Engineer: The target is phycocyanin subunit alpha from Geminocystaceae: MKTRLSDNLKLDNLVNYYRKASTRLNAAKNLSEREHQLAVECSLFILQKFPEYEKKEQWKQVCIRDIQYFIRCITYCLVADSTEPIDNYLLNGLKELYQSLGLSFSCCISALEFLKKNNELVKSEAEEVTFYIDYLLKSLS

The starting nanobody, numbered sequentially along its chain, is: QVQLVESGGGLVQAEGSLRLSCLVSGDTFSDNQAGWYRQAPGKQREFVARILRDGSTLYADSVRGRFTISKDNSKKTLYLQMGSLQPEDTAVYYCRLNGDDNYWGQGTQVTVSS

This is the structural model for those sequences.
């Protein structure tokens, strides 16, 4: 299920379509505005869960960068109303993504779970983000 | 509607302690994420501490070991116990509640003199 647009048009309610699109685009805007702060908070959460990383030089900077990349990818999905940004990234750059993240597989899962549960978006916007985070989690497993 | 009222700020000497309180009106307190943020003059608002949805706590590096966040669901109050205060902790402190909507308090001034 790569796009949600055609399902909305099958329901044939332009008012409902605009309402859903507005929520999705507001989610993208609000997530983008908080991208760095969420990445910082998520990196602190990861360090608490995996304290051995405190010993690694520049691990926090790398972790924040990698988490920002996850958030940015989700933001692009929200704007596109599509999983294509995730699909294209994973298909075209999985090896480079895995090496550039600096995080182990379990850290990546933990970071995505943090973002799902603690993004500080309002409920309707958080539901839109959750759809793409769940898709990304499934793509990684 | 939900309102947040901070209290407990003030002037304190370095190495002193303060306890901030945030009283939340409304029925949504216990299930919401709660946190403290601060803004020093000329700076952007920055994260201080959060209680996450699973009940665990998260602290900024600059306050870890000195500050303790807690909440009392029966009193609908979020707390920040601040110890070993330094002049760089001087800021307006804001509580935040996130749930069906985002709520911010009006802020309480904390001033730490040397």
């Amino acid at each position: 299920m790569k796009t949600r647009l055609s399902d909305n048009l099958k329901l044939d309610n332009l008012v409902n379509y605009y309402r859903k699109a507005s929520t999705r685009l507001n989610a993208a805007k609000n997530l983008s505005e908080r991208e760095h702060q969420l990445a910082v908070e998520c990196s602190l959460f990861i360090l608490q869960k995996f304290p051995e990383y405190e010993k690694k030089e520049q691990w926090k900077q790398v972790c924040i960068r990698d988490i920002q990349y996850f958030i940015r990818c989700i933001t692009y999905c929200l704007v596109a109303d599509s999983t294509e940004p995730i699909d294209n990234y994973l298909l075209n750059g999985l090896k480079e993504l895995y090496q550039s993240l600096g995080l182990s597989f379990s850290c990546c899962i933990s970071a995505l779970e943090f973002l799902k549960k603690n993004n500080e978006l309002v409920k309707s916007e958080a539901e839109e983000v959750t759809f793409y985070i769940d898709y990304l989690l499934k793509s990684l497993s | 509607q939900v309102q947040l009222v901070e209290s407990g700020g003030g002037l304190v000497q370095a190495e002193g302690s303060l306890r901030l309180s945030c009283l939340v009106s409304g029925d949504t307190f216990s299930d919401n994420q709660a946190g403290w943020y601060r803004q020093a003059p000329g700076k952007q608002r920055e994260f201080v501490a959060r209680i996450l949805r699973d009940g665990s706590t998260l602290y900024a590096d600059s306050v870890r070991g000195r500050f303790t966040i807690s909440k009392d669901n029966s009193k609908k109050t979020l707390y920040l116990q601040m110890g070993s205060l330094q002049p760089e902790d001087t800021a307006v402190y804001y509580c935040r509640l996130n749930g069906d909507d985002n709520y911010w308090g009006q802020g309480t001034q904390v001033t730490v003199s040397s």

Analyst: All structures and binding effects discussed here are computed predictions, not measurements.

Engineer: The first trial is D101G. Does it compromise binding relative to the starting design?

Analyst: No, it's a predicted improvement, and it carries forward. Binder position 101, in CDR3, only grazes target V122 as either aspartate or glycine, so the contacts don't explain the gain.

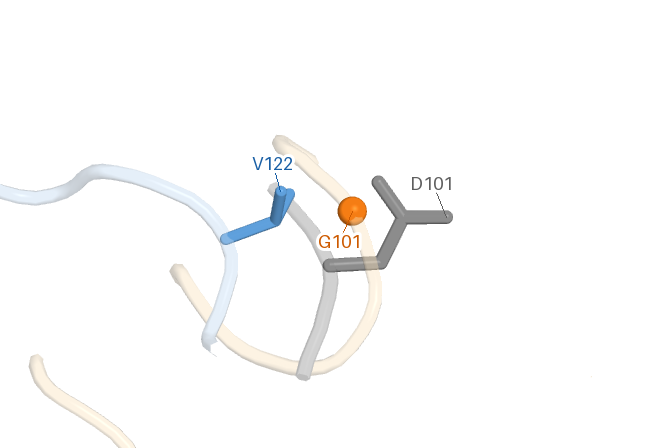
D101G beside target V122, with the old side chain gray, the new one orange and target residues blue. These views use one predicted model apiece and draw its polar contacts as dashes; the description keeps to bonds found in a majority of the models.

Engineer: Would L58S/G99F be a step backward?

Analyst: Yes, predicted binding worsens sharply, and no reliable pose emerges. The binder's L58, in CDR2, normally rests against target E41, L44, F45 and F114, while its G99 in CDR3 skims target V122 and K123. Serine may leave that largely hydrophobic patch uncovered, or phenylalanine may crowd CDR3; this trial can't separate them.

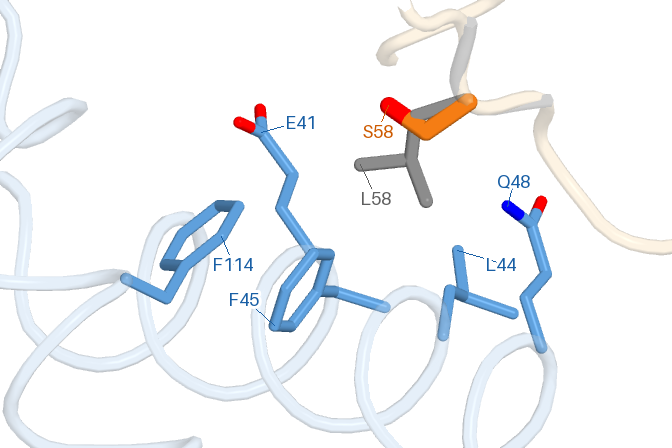
L58S overlaid on the earlier pose, with target E41, L44, F45, Q48 and F114.

Engineer: Does R53E/T57S, in CDR2, make a better or a worse binder?

Analyst: A better one, by prediction, and both substitutions stay. Binder E53 keeps the backbone hydrogen bond to target N118 and lies against target K117, where a negative charge plausibly suits better than arginine. Binder S57 loses threonine's backbone hydrogen bond to target Q48. Elsewhere, binder R64 gains a salt bridge with target E54, and binder R96 stops packing against target E120. Neither substitution can take the credit alone.

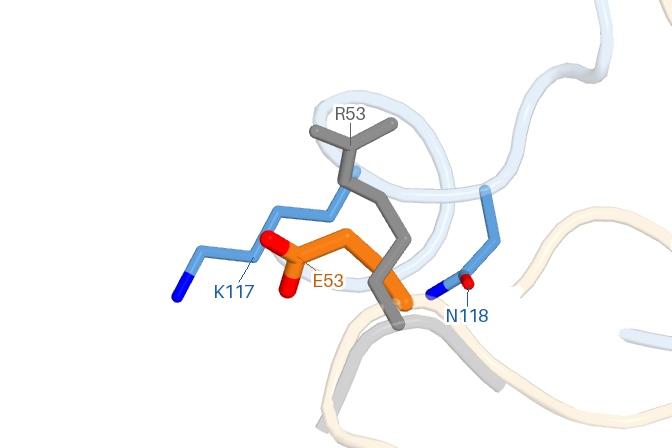
R53E with target K117 and N118.

Engineer: If S57A/L58I were made, would binding suffer?

Analyst: Yes, it is expected to suffer, so both are dropped. Binder position 57 only brushes target Q48 either way. Binder I58 still meets target E41, F45 and F114 but loses L44. Isoleucine branches closer to the backbone and may fit this patch less well, though the alanine could also contribute.

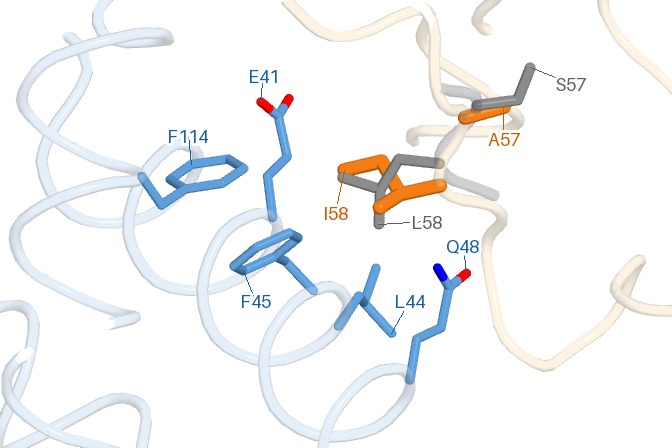
S57A/L58I with target E41, L44, F45, Q48 and F114.

Engineer: Does N98R/G101L, in CDR3, compromise binding relative to the best design so far?

Analyst: No, it roughly matches it in the predictions, and is not adopted. The binder's N98 lies against target E120 and hydrogen-bonds to its backbone, whereas R98 makes only glancing contact with E120 and V122. Meanwhile, binder L101 reaches target N30 and R34, and binder G99 gains a backbone-to-backbone hydrogen bond with E120. The gains and losses may cancel.

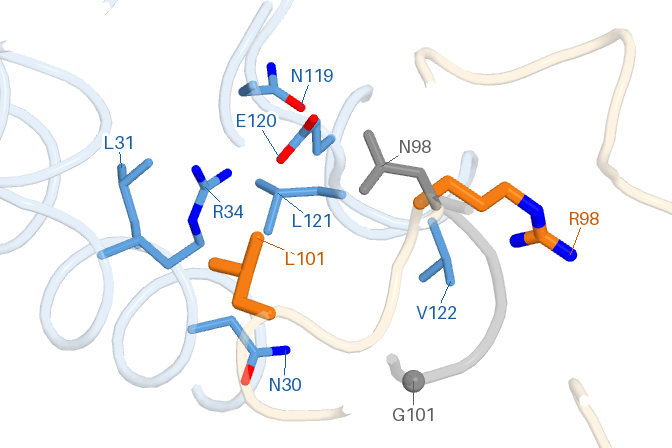
N98R/G101L with target residues including N30, R34, E120 and V122.

Engineer: Would N32Y/N98G be a step backward?

Analyst: No, a predicted step forward, and this becomes the best design so far. Binder position 32, in CDR1, has no stable target contact before or after. Binder G98 gives up asparagine's hydrogen bond, but neighbouring G99 bonds backbone to backbone with target E120. The binder's Q33 also settles against E120, and its Y37 against target Q37. Glycine may let the loop sit more favorably, though its effect can't be separated from the tyrosine's.

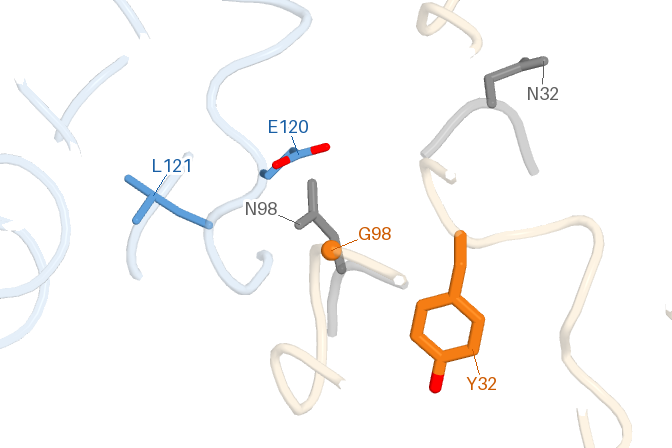
N32Y/N98G with target E120 and L121.

Engineer: Is the binder better or worse with L58R?

Analyst: Far worse, as modelled, with no dependable pose. Here the substitution at binder position 58 stands alone. It replaces the leucine covering target L44, F45 and F114 with a long, charged side chain. Target E41 is nearby, but this spot apparently needs a hydrophobic fit more than an opposite charge.

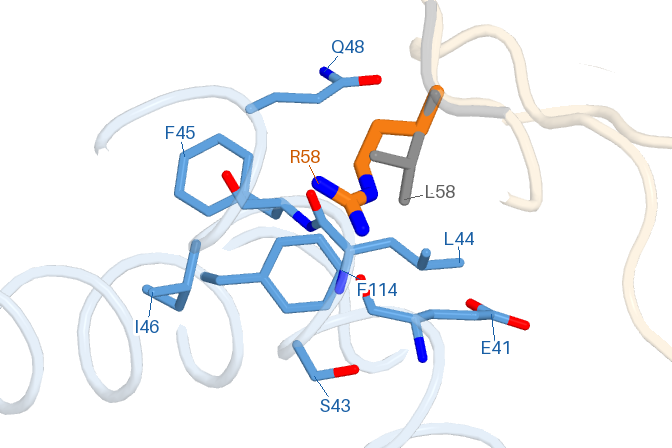
L58R overlaid on the earlier pose, with target residues including E41, L44, F45 and F114.

Engineer: Would binding suffer with R50H/G99R?

Analyst: Yes, predicted binding suffers badly. The binder's R50, in CDR2, forms salt bridges with target E41 and E120 and a hydrogen bond to the backbone of N118, despite sitting near the like-charged target R34. Histidine hydrogen-bonds to both glutamates but, being shorter and mostly neutral, loses the salt bridges and the N118 bond. Binder R99 also loses glycine's backbone bond to E120, so either substitution could be responsible.

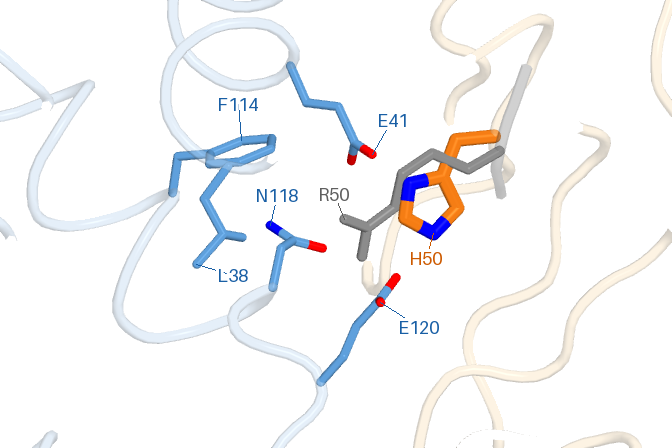
R50H/G99R with target L38, E41, F114, N118 and E120.

Engineer: Does R50N on its own compromise binding?

Analyst: Yes, severely, according to the prediction. Binder N50 hardly reaches target E41, and the salt bridges vanish. The binder's Q33 trades its hydrogen bond to the target's K117 backbone for one to N118, its L52 loses contact with N118, and its R96 packs against target E120. A short, neutral amide seems unable to span the two glutamates.

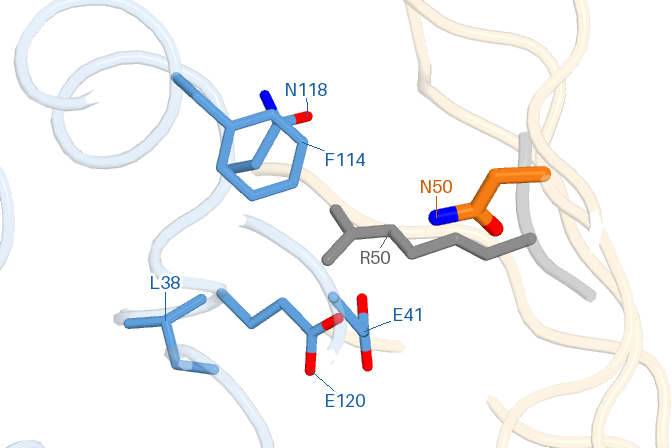
R50N with target L38, E41, F114, N118 and E120.

Engineer: Would E53W be a step backward?

Analyst: Yes, computed binding worsens greatly. Binder W53 still leans on target K117, but the backbone hydrogen bond to target N118 goes, as does binder L52's contact with that residue. Arginine and glutamate both allow this bond, so the rigid, bulky ring may be displacing CDR2.

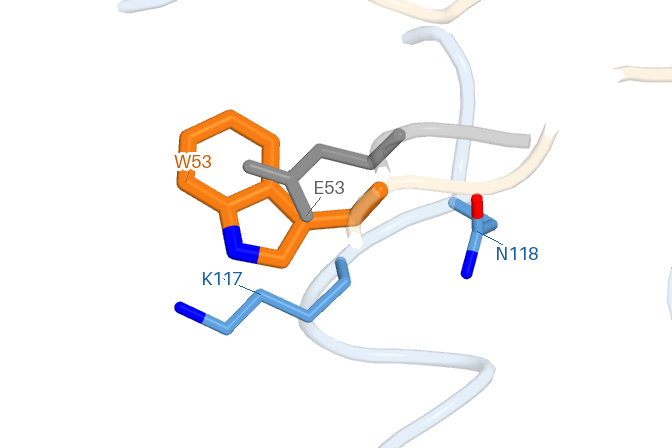
E53W with target K117 and N118.

Engineer: Does R50Q give a better or a worse binder?

Analyst: A much worse one, by prediction. Binder Q50 has no salt bridges and merely grazes target N118. The binder's L52 and E53 lose their hold on N118, and its Q33 comes off target E120, although its R96 moves against that glutamate. A longer amide is no remedy, which suggests that arginine's charge and reach also steady the neighbouring contacts.

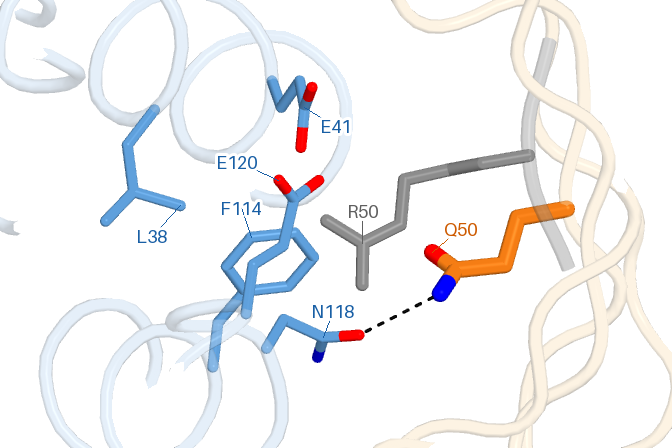
R50Q with target L38, E41, F114, N118 and E120.

Engineer: If L52Y/G99E were made, would binding suffer?

Analyst: Yes, it is predicted to suffer heavily, and the pose becomes uncertain. The binder's L52, in CDR2, normally nestles against target F45, F114 and N118, where tyrosine may be too large. Binder E99 would put a negative charge beside target E120, glycine's backbone partner. Either could account for the loss.

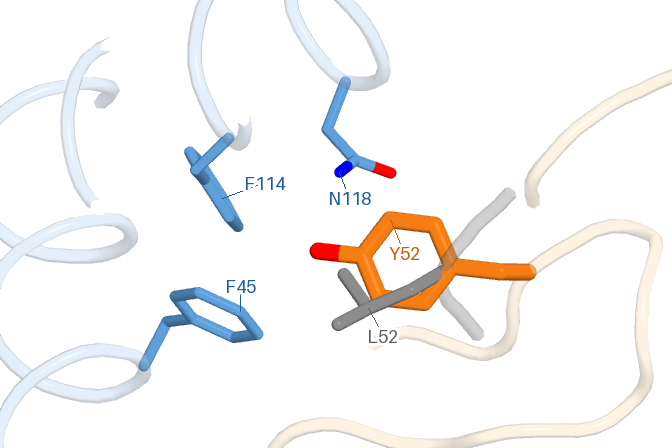
L52Y overlaid on the earlier pose, with target F45, F114 and N118.

Engineer: Does L52N/L58F compromise binding?

Analyst: Yes, the predicted loss is large, and the binder can't be placed with confidence. Both binder leucines normally contact target F45 and F114. Asparagine makes one position polar and phenylalanine enlarges the other, so the shared hydrophobic fit is probably spoiled, though the blame can't be divided.

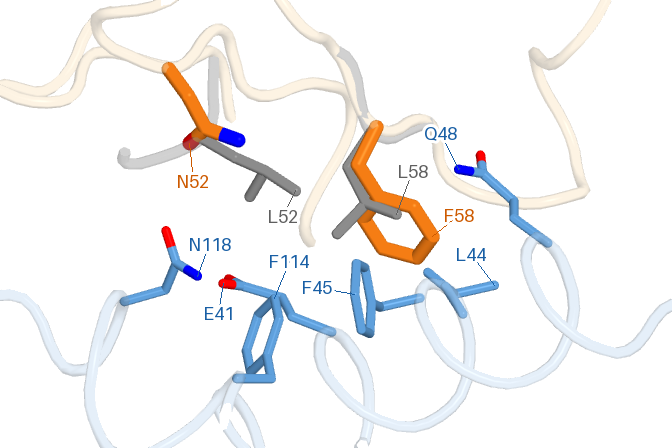
L52N/L58F overlaid on the earlier pose, with target residues including L44, F45, F114 and N118.

Engineer: Would L52F alone be a step backward?

Analyst: Yes, modelled binding worsens steeply, again without a trustworthy pose. Phenylalanine keeps binder position 52 hydrophobic, so that property alone is not enough. The space beside target F45, F114 and N118 seems to suit leucine's size and shape.

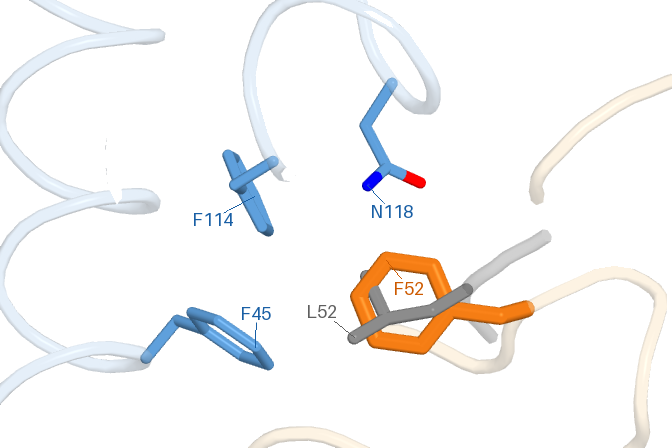
L52F with target F45, F114 and N118.

Engineer: Is the binder better or worse with R50F?

Analyst: Far worse in the predictions, which settle on no clear pose. An uncharged ring at binder position 50 offers target E41 and E120 no salt bridge, and may bury their charges without a partner.

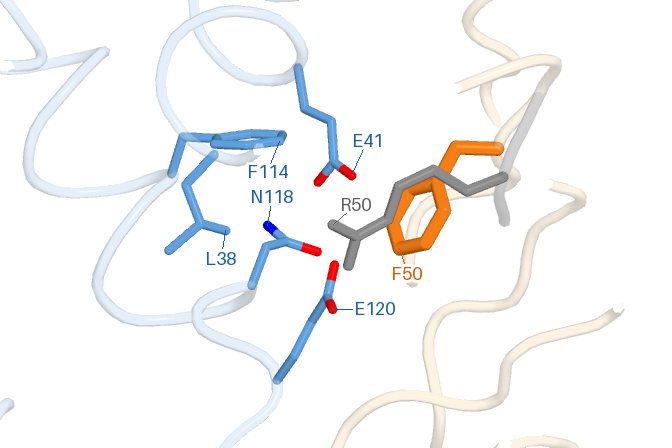
R50F with target L38, E41, F114, N118 and E120.

Engineer: Would binding suffer with R50I?

Analyst: Yes, it is expected to fall drastically, and no convincing pose remains. Isoleucine at binder position 50 can neither pair with the target's glutamates nor hydrogen-bond to its N118 backbone through the side chain. Losing arginine's charged tip is the likely cause, as with the other replacements there.

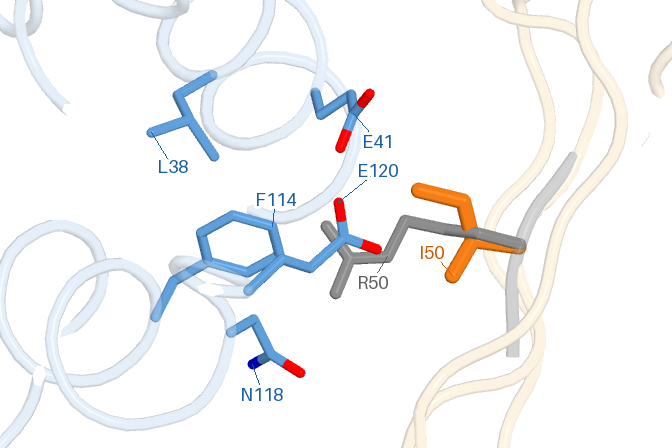
R50I overlaid on the earlier pose, with target L38, E41, F114, N118 and E120.

Engineer: Which design is best overall?

Analyst: The one carrying N32Y/R53E/T57S/N98G/D101G. It is predicted to bind far better than the starting design, with a confidently modelled interface. Its sequence is: QVQLVESGGGLVQAEGSLRLSCLVSGDTFSDYQAGWYRQAPGKQREFVARILEDGSSLYADSVRGRFTISKDNSKKTLYLQMGSLQPEDTAVYYCRLGGDGNYWGQGTQVTVSS

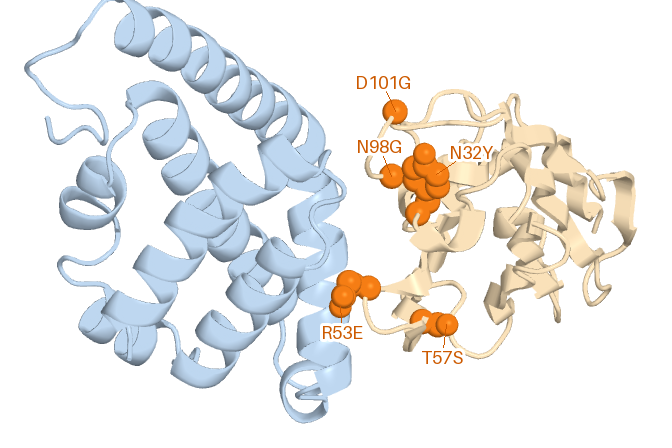
The final complex, with the target pale blue, the binder pale orange and side chains that differ from the start as orange spheres.

Engineer: What does this target want from a binder?

Analyst: The predictions favor arginine at binder position 50, bridging target E41 and E120, and leucines at 52 and 58 against the hydrophobic patch around target F45 and F114. Binder position 53 should preserve its backbone bond to target N118, as glutamate does. In CDR3, they favor glycine at 101 and, with less direct evidence, at 98 and 99, beside the backbone of target E120.

Supporting contacts, never varied here, come from binder Q33 to the target's K117 backbone, Y37 to target Q37 and E41, F47 to target E41 and L44, D61 to target K60, and R96 to target E120.

In the binder, the predictions argue against neutral residues at 50, an aromatic ring at 52, tryptophan at 53 and arginine at 58. Other replacements for the leucines, and larger residues at 99, also fare poorly, but appear only in paired substitutions.